Client: What is the target, and where is its binding site?

Consultant: It is extracellular guanyl-specific ribonuclease Fl1, an RNA-cleaving enzyme from the fungus Gibberella baccata. The site is a largely polar surface made mostly of loops, with a few helix and strand residues.

Client: Here is the target sequence: EASTCGSTPYSASQVRAAANAACQYYQSDDTAGSTTYPHTYNNYEGFDFAVNGPYQEFPIRTGGVYSGGSPGADRVIINTSCQYAGAITHTGASGNNFVGCSNST

And here is the starting design, a helical minibinder of 65 residues: SEEEKERAFRELQEAFERLKRRKGKGVPPEALKKFALRLRRFEKKFGSSPELQKLQHEFQRFFPQ

The predicted pose of the binder on its target:
């Protein structure tokens, strides 16, 4: 599903591609480039995801599927069964906190 | 065990410090990837924590890809 994080819109296909990449890295015990993504997201913010955890967070960017470099503010969340949970962002949140992207929580 | 986790985490911190000391001499991309995978494996075995998240963040800031 499409989502908007802050003022940044992501199409359904961008969201799906990011979630699929997160799943592929997770299943192969790998990360994008030399980064720490994907890694565990604990949902301390209490988002009401339709799928159960445990969760993994992975950057979503407008310039293509994240493969390293700056992660930006926006994330897709999958669970460890590779189900898409939602999109969250640091944009509009204080510190290292997250708020939900539109159409994702 | 908690003792095993603490020892493993100290080893991660020490490995990161060694990488930082090598930055001026050029750290091979393979060494950076190996460390990223060690962080991932630690998380998978022992779970996440504020301390691990800080180390993950510091690694990415100090060695931007």
């Amino acid at each position: 599903e499409a989502s908007t994080c802050g003022s940044t819109p992501y199409s359904a296909s961008q969201v799906r591609a990011a979630a699929n990449a997160a799943c592929q890295y997770y299943q192969s015990d790998d990360t994008a480039g030399s980064t720490t993504y994907p890694h565990t997201y604990n949902n301390y913010e209490g988002f009401d995801f339709a799928v159960n955890g445990p969760y993994q967070e992975f950057p979503i960017r407008t310039g293509g599927v994240y493969s390293g470099g700056s992660p930006g503010a926006d994330r897709v969340i999958i669970n460890t069964s590779c189900q898409y949970a939602g999109a969250i962002t640091h944009t509009g949140a204080s510190g290292n906190n997250f708020v939900g992207c539109s159409n994702s929580t | 065990s908690e003792e095993e986790k603490e020892r493993a985490f100290r080893e991660l911190q020490e490995a990161f410090e060694r990488l930082k000391r090598r930055k001026g001499k050029g750290v091979p991309p393979e060494a950076l990837k190996k460390f990223a995978l060690r962080l991932r494996r630690f998380e998978k075995k022992f779970g996440s924590s504020p301390e691990l998240q800080k180390l993950q963040h510091e690694f990415q800031r100090f060695f931007p890809q």

What kind of evidence are we discussing?

Consultant: Every structure and binding outcome here is a computational prediction, and none comes from an assay. Each step makes substitutions in the running best and is compared with it.

Client: What happens with L37I/E43A?

Consultant: Both positions are in the binder's second helix. The starting design has no reliable placement on the target, so its residues have no contacts to assign. The variant is predicted to fare just as poorly, and the start remains the running best.

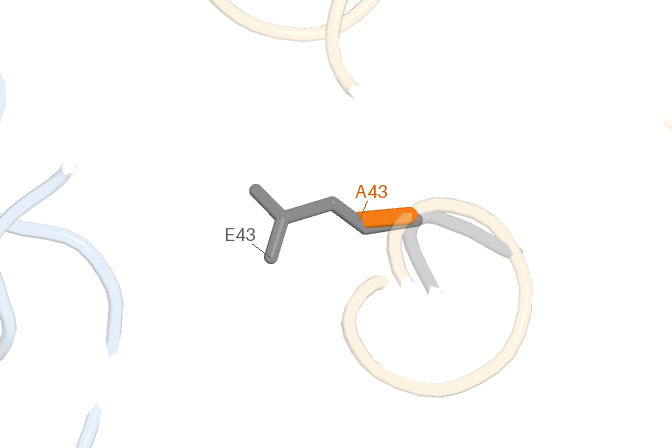
E43A, with no target residue near enough to draw; close-ups show the old side chain in gray, the new one in orange and target residues in blue. Dashes in these pictures mark polar contacts in a single prediction; some don't hold up in repeat predictions, and the text doesn't count them.

Client: What about K33Y/A36L?

Consultant: These put more hydrophobic side chains on the second helix, where the old ones have no known partners. The prediction is equally poor, with no settled placement, and neither is kept.

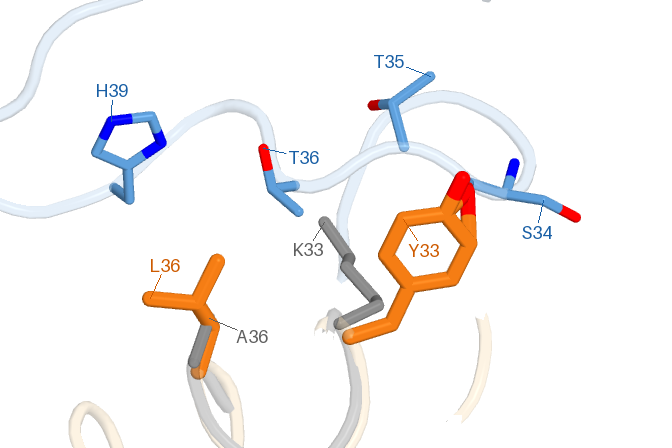
K33Y/A36L with target Ser34, Thr35, Thr36 and His39.

Client: And L37R/Q60L?

Consultant: The second helix gains a charge, and the third trades an amide for a hydrophobic group. This comes out level with the start in the prediction, again without a trustworthy interface, and is dropped.

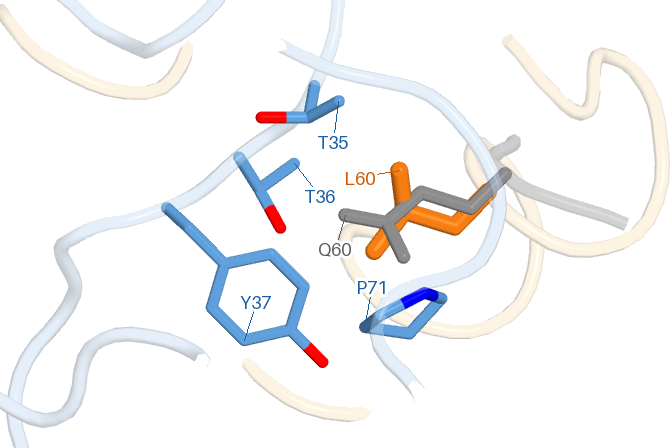
Q60L with target Thr35, Thr36, Tyr37 and Pro71.

Client: What does P29A do?

Consultant: It removes a rigid proline early in the second helix. Predicted binding is no better and the placement remains uncertain, so the proline stays.

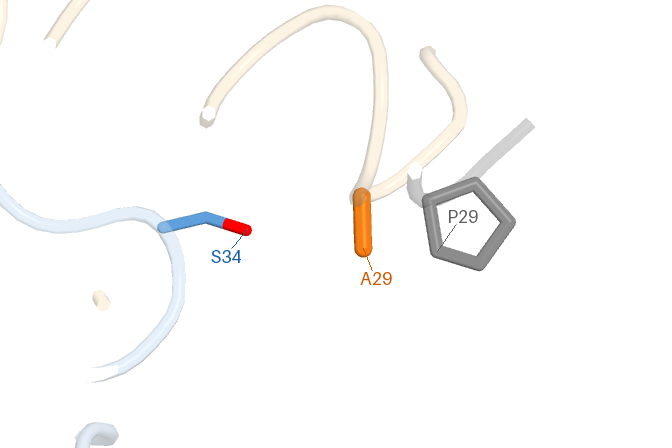
P29A with target Ser34.

Client: How does L32I/E43L fare?

Consultant: In the second helix, it reshapes one hydrophobic side chain and replaces an acid with leucine. The variant is expected to be as poor a binder as the start, and is set aside.

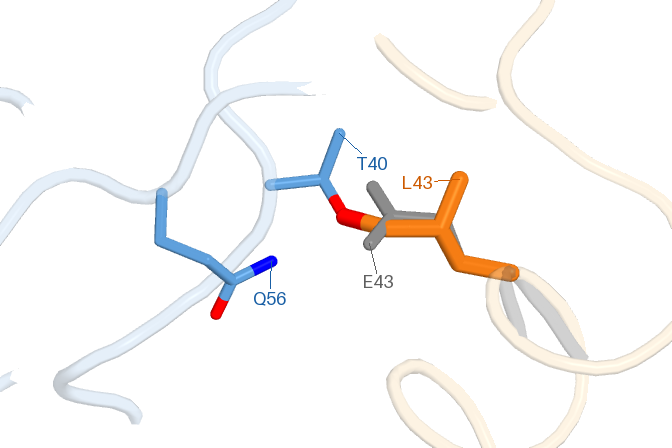
E43L with target Thr40 and Gln56.

Client: And E43Q alone?

Consultant: That removes the same charge while keeping size and polarity. The prediction does not improve, so glutamate stays. None of the variants with alanine, leucine or glutamine here finds a reliable placement.

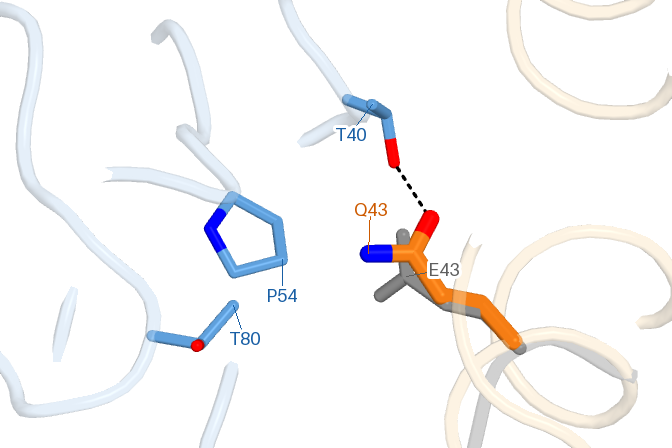
E43Q with target Thr40, Pro54 and Thr80.

Client: What about R40F/Q65E?

Consultant: An aromatic ring replaces a second-helix arginine, and the binder's terminal residue becomes acidic. The pair is predicted to bind as poorly as the start, with no dependable contacts to interpret, and is not kept.

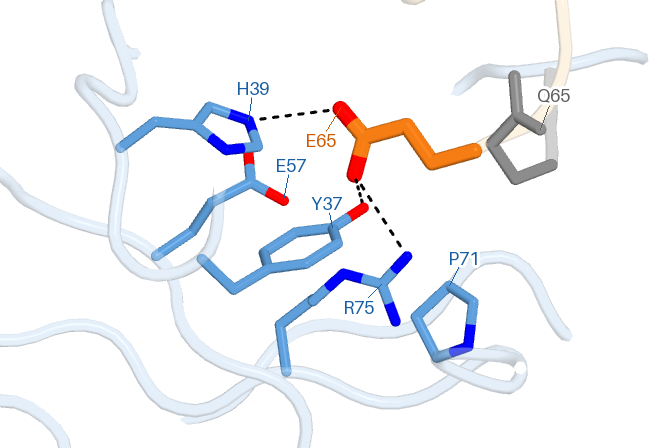
Q65E with target Tyr37, His39, Glu57, Pro71 and Arg75.

Client: What does Q56Y do?

Consultant: It replaces a third-helix glutamine that has no assignable contacts. The variant is predicted to bind far better and becomes the running best. The binder now has a defined placement, with its Tyr56 hydrogen bonding to target Thr40 and resting against it. Threonine offers both a hydroxyl and a methyl group, so tyrosine plausibly suits it, though that contact alone may not explain so large a change.

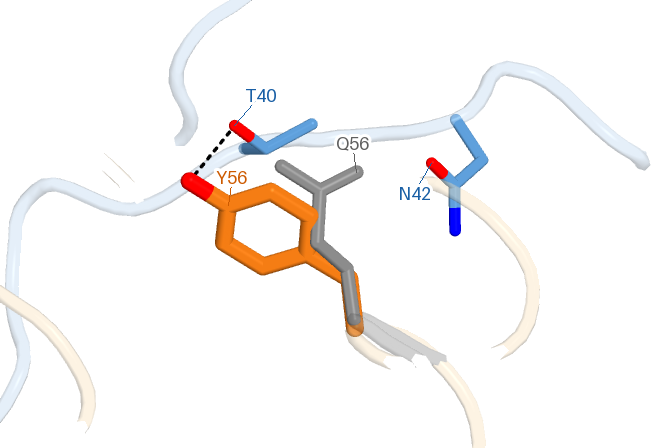
Q56Y with target Thr40 and Asn42.

Client: And K25E/S48P?

Consultant: Binder Lys25 is in the first helix and Ser48 is in the loop between the second and third; neither keeps steady contact with the target. The pair comes out ahead in the prediction, and both are carried forward. Binder Pro48 now lies against target Pro54, and binder Leu37 gains contact with target Thr31, while the new glutamate has no steady partner. Proline may stiffen the loop and supply a small nonpolar surface, but its effect cannot be separated from that of K25E.

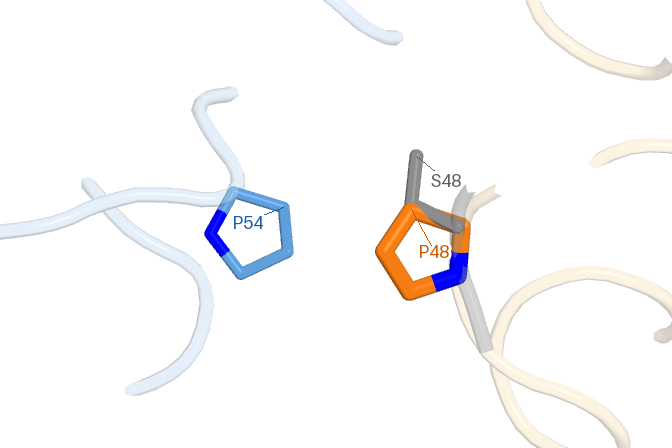
S48P with target Pro54.

Client: How about P48W/F59A?

Consultant: Binder Pro48 touches target Pro54, and Phe59, in the binder's third helix, leans on target Thr36. This variant is expected to be a weaker binder and is dropped. The tryptophan reaches target Thr40 and Pro54, but the alanine has no steady contact. Other contacts rearrange too: binder Glu43, for example, switches its hydrogen bond from target Thr40 to Tyr26. Losing the phenyl ring, or a shift caused by the bulkier loop, could be responsible.

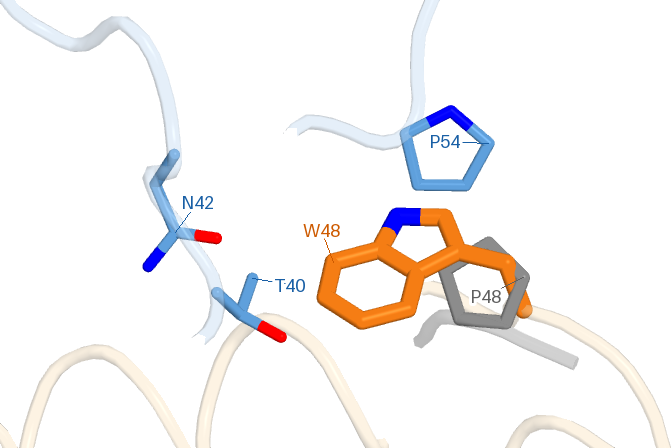
P48W with target Thr40, Asn42 and Pro54.

Client: What does P29A do in this background?

Consultant: Binder Pro29 only grazes target Ser34. The variant probably comes out behind in the prediction, so proline stays. Alanine grazes the same serine, and binder Gln53 gains a hydrogen bond to target Asn42. These contacts do not explain a decline.

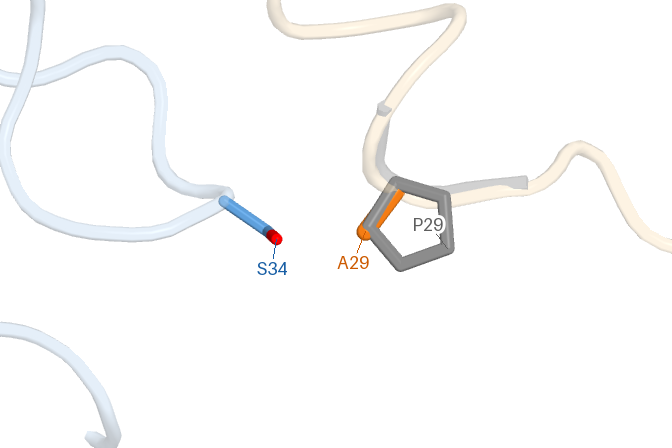
P29A with target Ser34.

Client: And K44L/Q53T?

Consultant: Lys44, in the binder's second helix, forms a salt bridge with target Asp29, lies against target Tyr26 and hydrogen bonds to its backbone. Gln53, in the third helix, touches target Asn42. Predicted binding is about the same, and the running best stands. Leucine only brushes target Tyr26, and binder Pro48 leaves target Pro54. However, threonine contacts target Asn42 and Tyr44, and binder Arg41 takes up a salt bridge with target Asp29, so gains may offset losses.

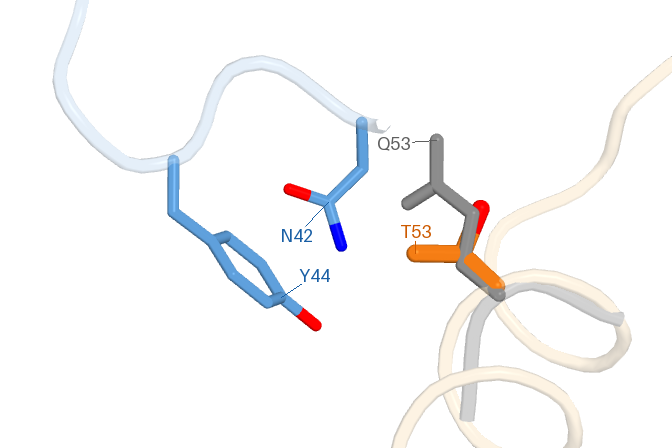
Q53T with target Asn42 and Tyr44.

Client: What about K33L/L37H?

Consultant: Both are in the second helix. Binder Lys33 forms a salt bridge with target Asp30, hydrogen bonds to the target's Thr31 side chain and the backbone of Thr31 and Gly33, and rests against its Thr31 and Ser34. Binder Leu37 covers target Asp29, Asp30 and Thr31. The variant is predicted to bind far worse and is rejected. It has no reliable placement. Leucine cannot reproduce the lysine's polar network, a likely cause, although histidine may also fit poorly against this loop.

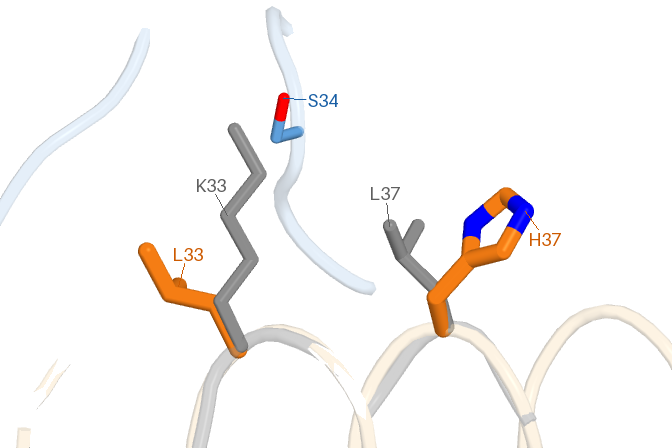
K33L/L37H with target Ser34.

Client: How does E30H/H57Y fare?

Consultant: Binder Glu30, in the second helix, hydrogen bonds to target Ser34, while His57, in the third, makes glancing contact with target Tyr44. The pair comes out far behind in the prediction and is discarded. The binder no longer settles in a defined position. A lost hydrogen bond or crowding by the larger ring might contribute, but such modest contacts do not readily explain the size of the drop.

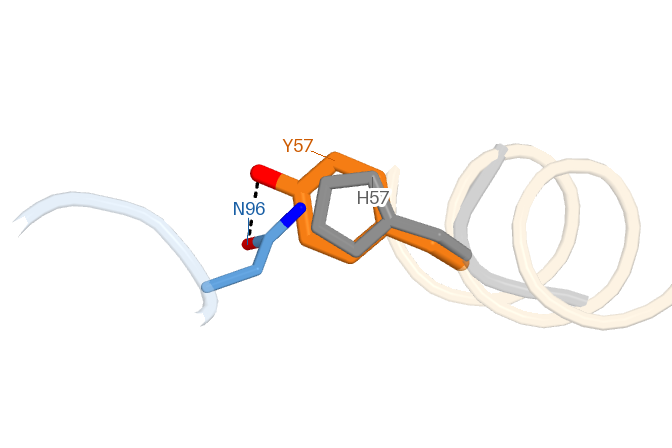
H57Y with target Asn96.

Client: And K33E/R40V?

Consultant: Binder Lys33 holds that network around target Asp30. Arg40, on the same helix, lies against target Tyr26 and hydrogen bonds to the backbone of target Tyr25, Asp30 and Pro38. The result is expected to be a far weaker binder and is not kept. Its placement becomes uncertain. Glutamate could be repelled by target Asp30, which fits the earlier loss when leucine replaces the lysine, but neither step changes that position alone.

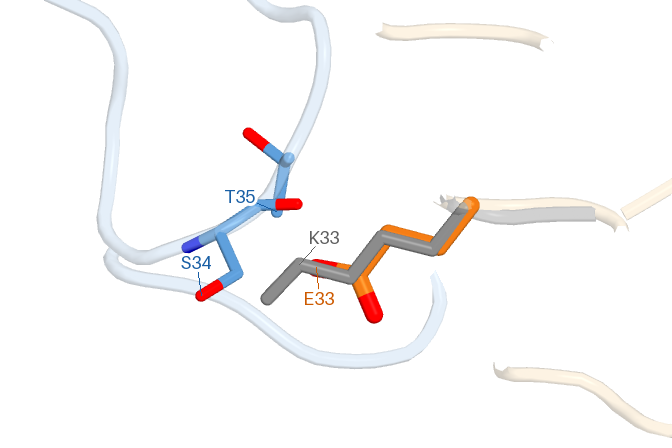
K33E with target Ser34 and Thr35.

Client: What happens with R40Q/Y56Q/P64V?

Consultant: Binder Arg40 makes those backbone bonds, Tyr56 engages target Thr40, and Pro64, in the binder's tail, has no steady contact. This variant is predicted to bind far better, and all three substitutions enter the running best.

Binder Gln40 hydrogen bonds to the target's Pro38 backbone, Thr40 and Gln56. The binder's own restored Gln56 touches and hydrogen bonds to target Thr40, just as tyrosine does, so the ring is not required in this background. Binder Val64 rests on target Thr36. Meanwhile, binder Gln60 trades a hydrogen bond to target His39 for one to the Thr40 backbone, and binder Gln65 moves its packing from target Tyr37 to Pro71. An amide network around target Thr40 and added nonpolar contact at the tail are plausible reasons, but no single substitution can take the credit.

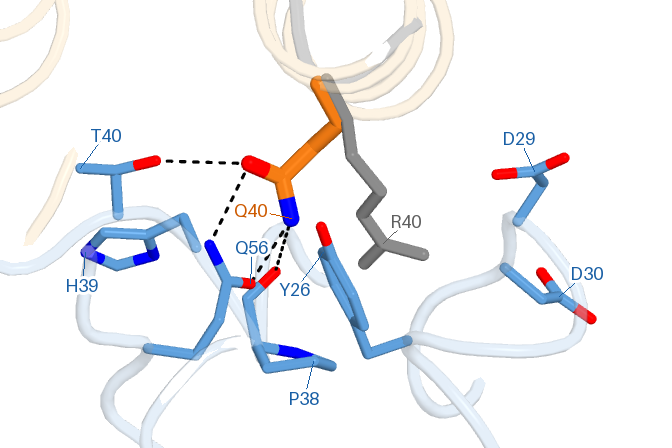
R40Q with target Tyr26, Asp29, Asp30, Pro38, His39, Thr40 and Gln56.

Client: What about E14A/Q53G?

Consultant: Binder Glu14, in the first helix, has no steady target contact, and binder Gln53 touches target Asn42. The pair comes out slightly ahead in the prediction and is kept. The alanine likewise has no steady partner, while the glycine's backbone hydrogen bonds to target Tyr44. Removing the side chain may let the third helix approach more closely, though alanine could also help by favoring helical structure.

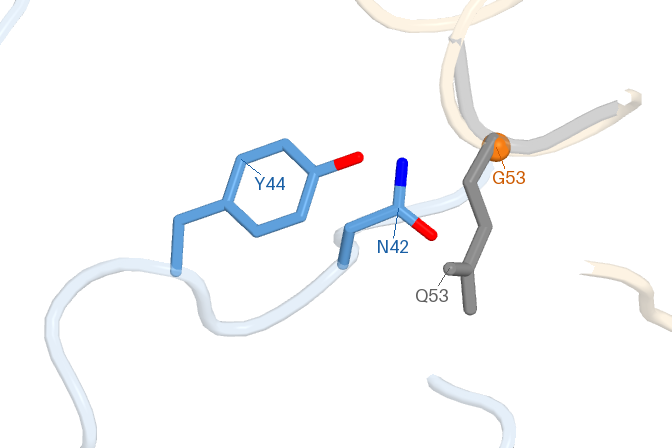
Q53G with target Asn42 and Tyr44.

Client: And K5R/P29A?

Consultant: Binder Lys5, in the first helix, makes no lasting target contact, and Pro29 skims target Ser34. Predicted binding is essentially unchanged, so neither is adopted. The new residues behave like the old ones. Binder Gly53 and Gln56 gain hydrogen bonds to target Asn42, and binder Glu43 settles against target Thr40, so extra contacts need not mean a better prediction.

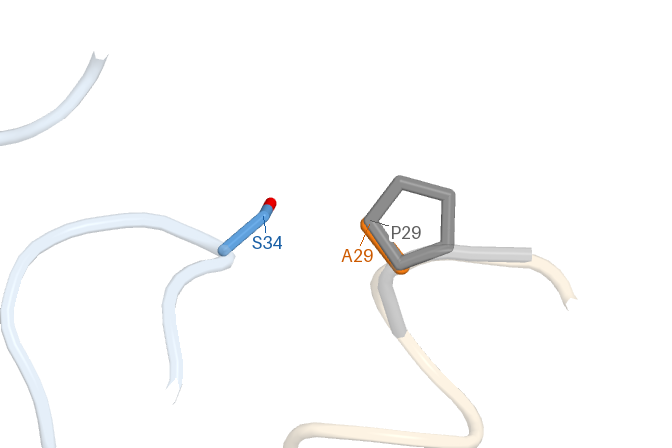
P29A with target Ser34.

Client: Which design is best overall?

Consultant: The one carrying E14A/K25E/R40Q/S48P/Q53G/P64V, with binder position 56 back at its original glutamine. It is expected to be a far stronger binder than the start, and its interface is modelled with confidence.

Its sequence is: SEEEKERAFRELQAAFERLKRRKGEGVPPEALKKFALRLQRFEKKFGPSPELGKLQHEFQRFFVQ

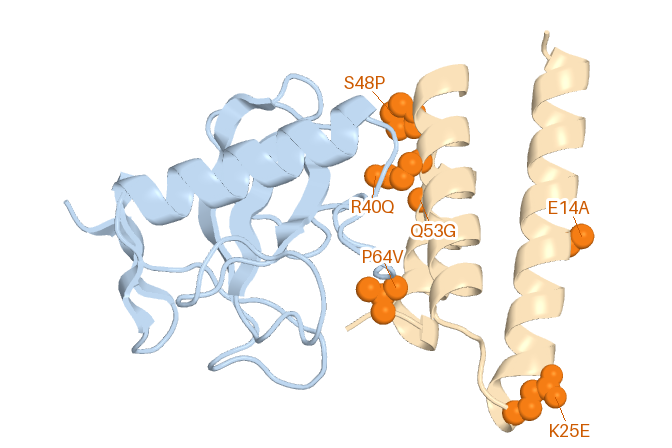
The whole final complex, with the target pale blue, the binder pale orange and side chains that differ from the start as orange spheres.

Client: So what does this target want from a binder?

Consultant: The predictions favor a mostly polar face on the second and third helices. Positive side chains meet the target's acidic loop: binder Lys33 pairs with target Asp30, and binder Lys44 with target Asp29, although the latter lysine appears more replaceable. Binder Gln40, Glu43, Gln56 and Gln60 supply hydrogen bonds around target Thr40.

Around that center, they favor nonpolar packing: binder Leu37 against target Asp30 and Thr31, binder Ala36, Phe59 and Val64 on target Thr36, and a compact binder Pro48 on target Pro54. Glycine at binder position 53, beside target Tyr44, may add a little.

The predictions argue against replacing binder Lys33 together with Leu37 or position 40, against E30H/H57Y, and against enlarging position 48 while removing the Phe59 ring. Those warnings come from paired substitutions, so they apply most firmly to the pairs tried.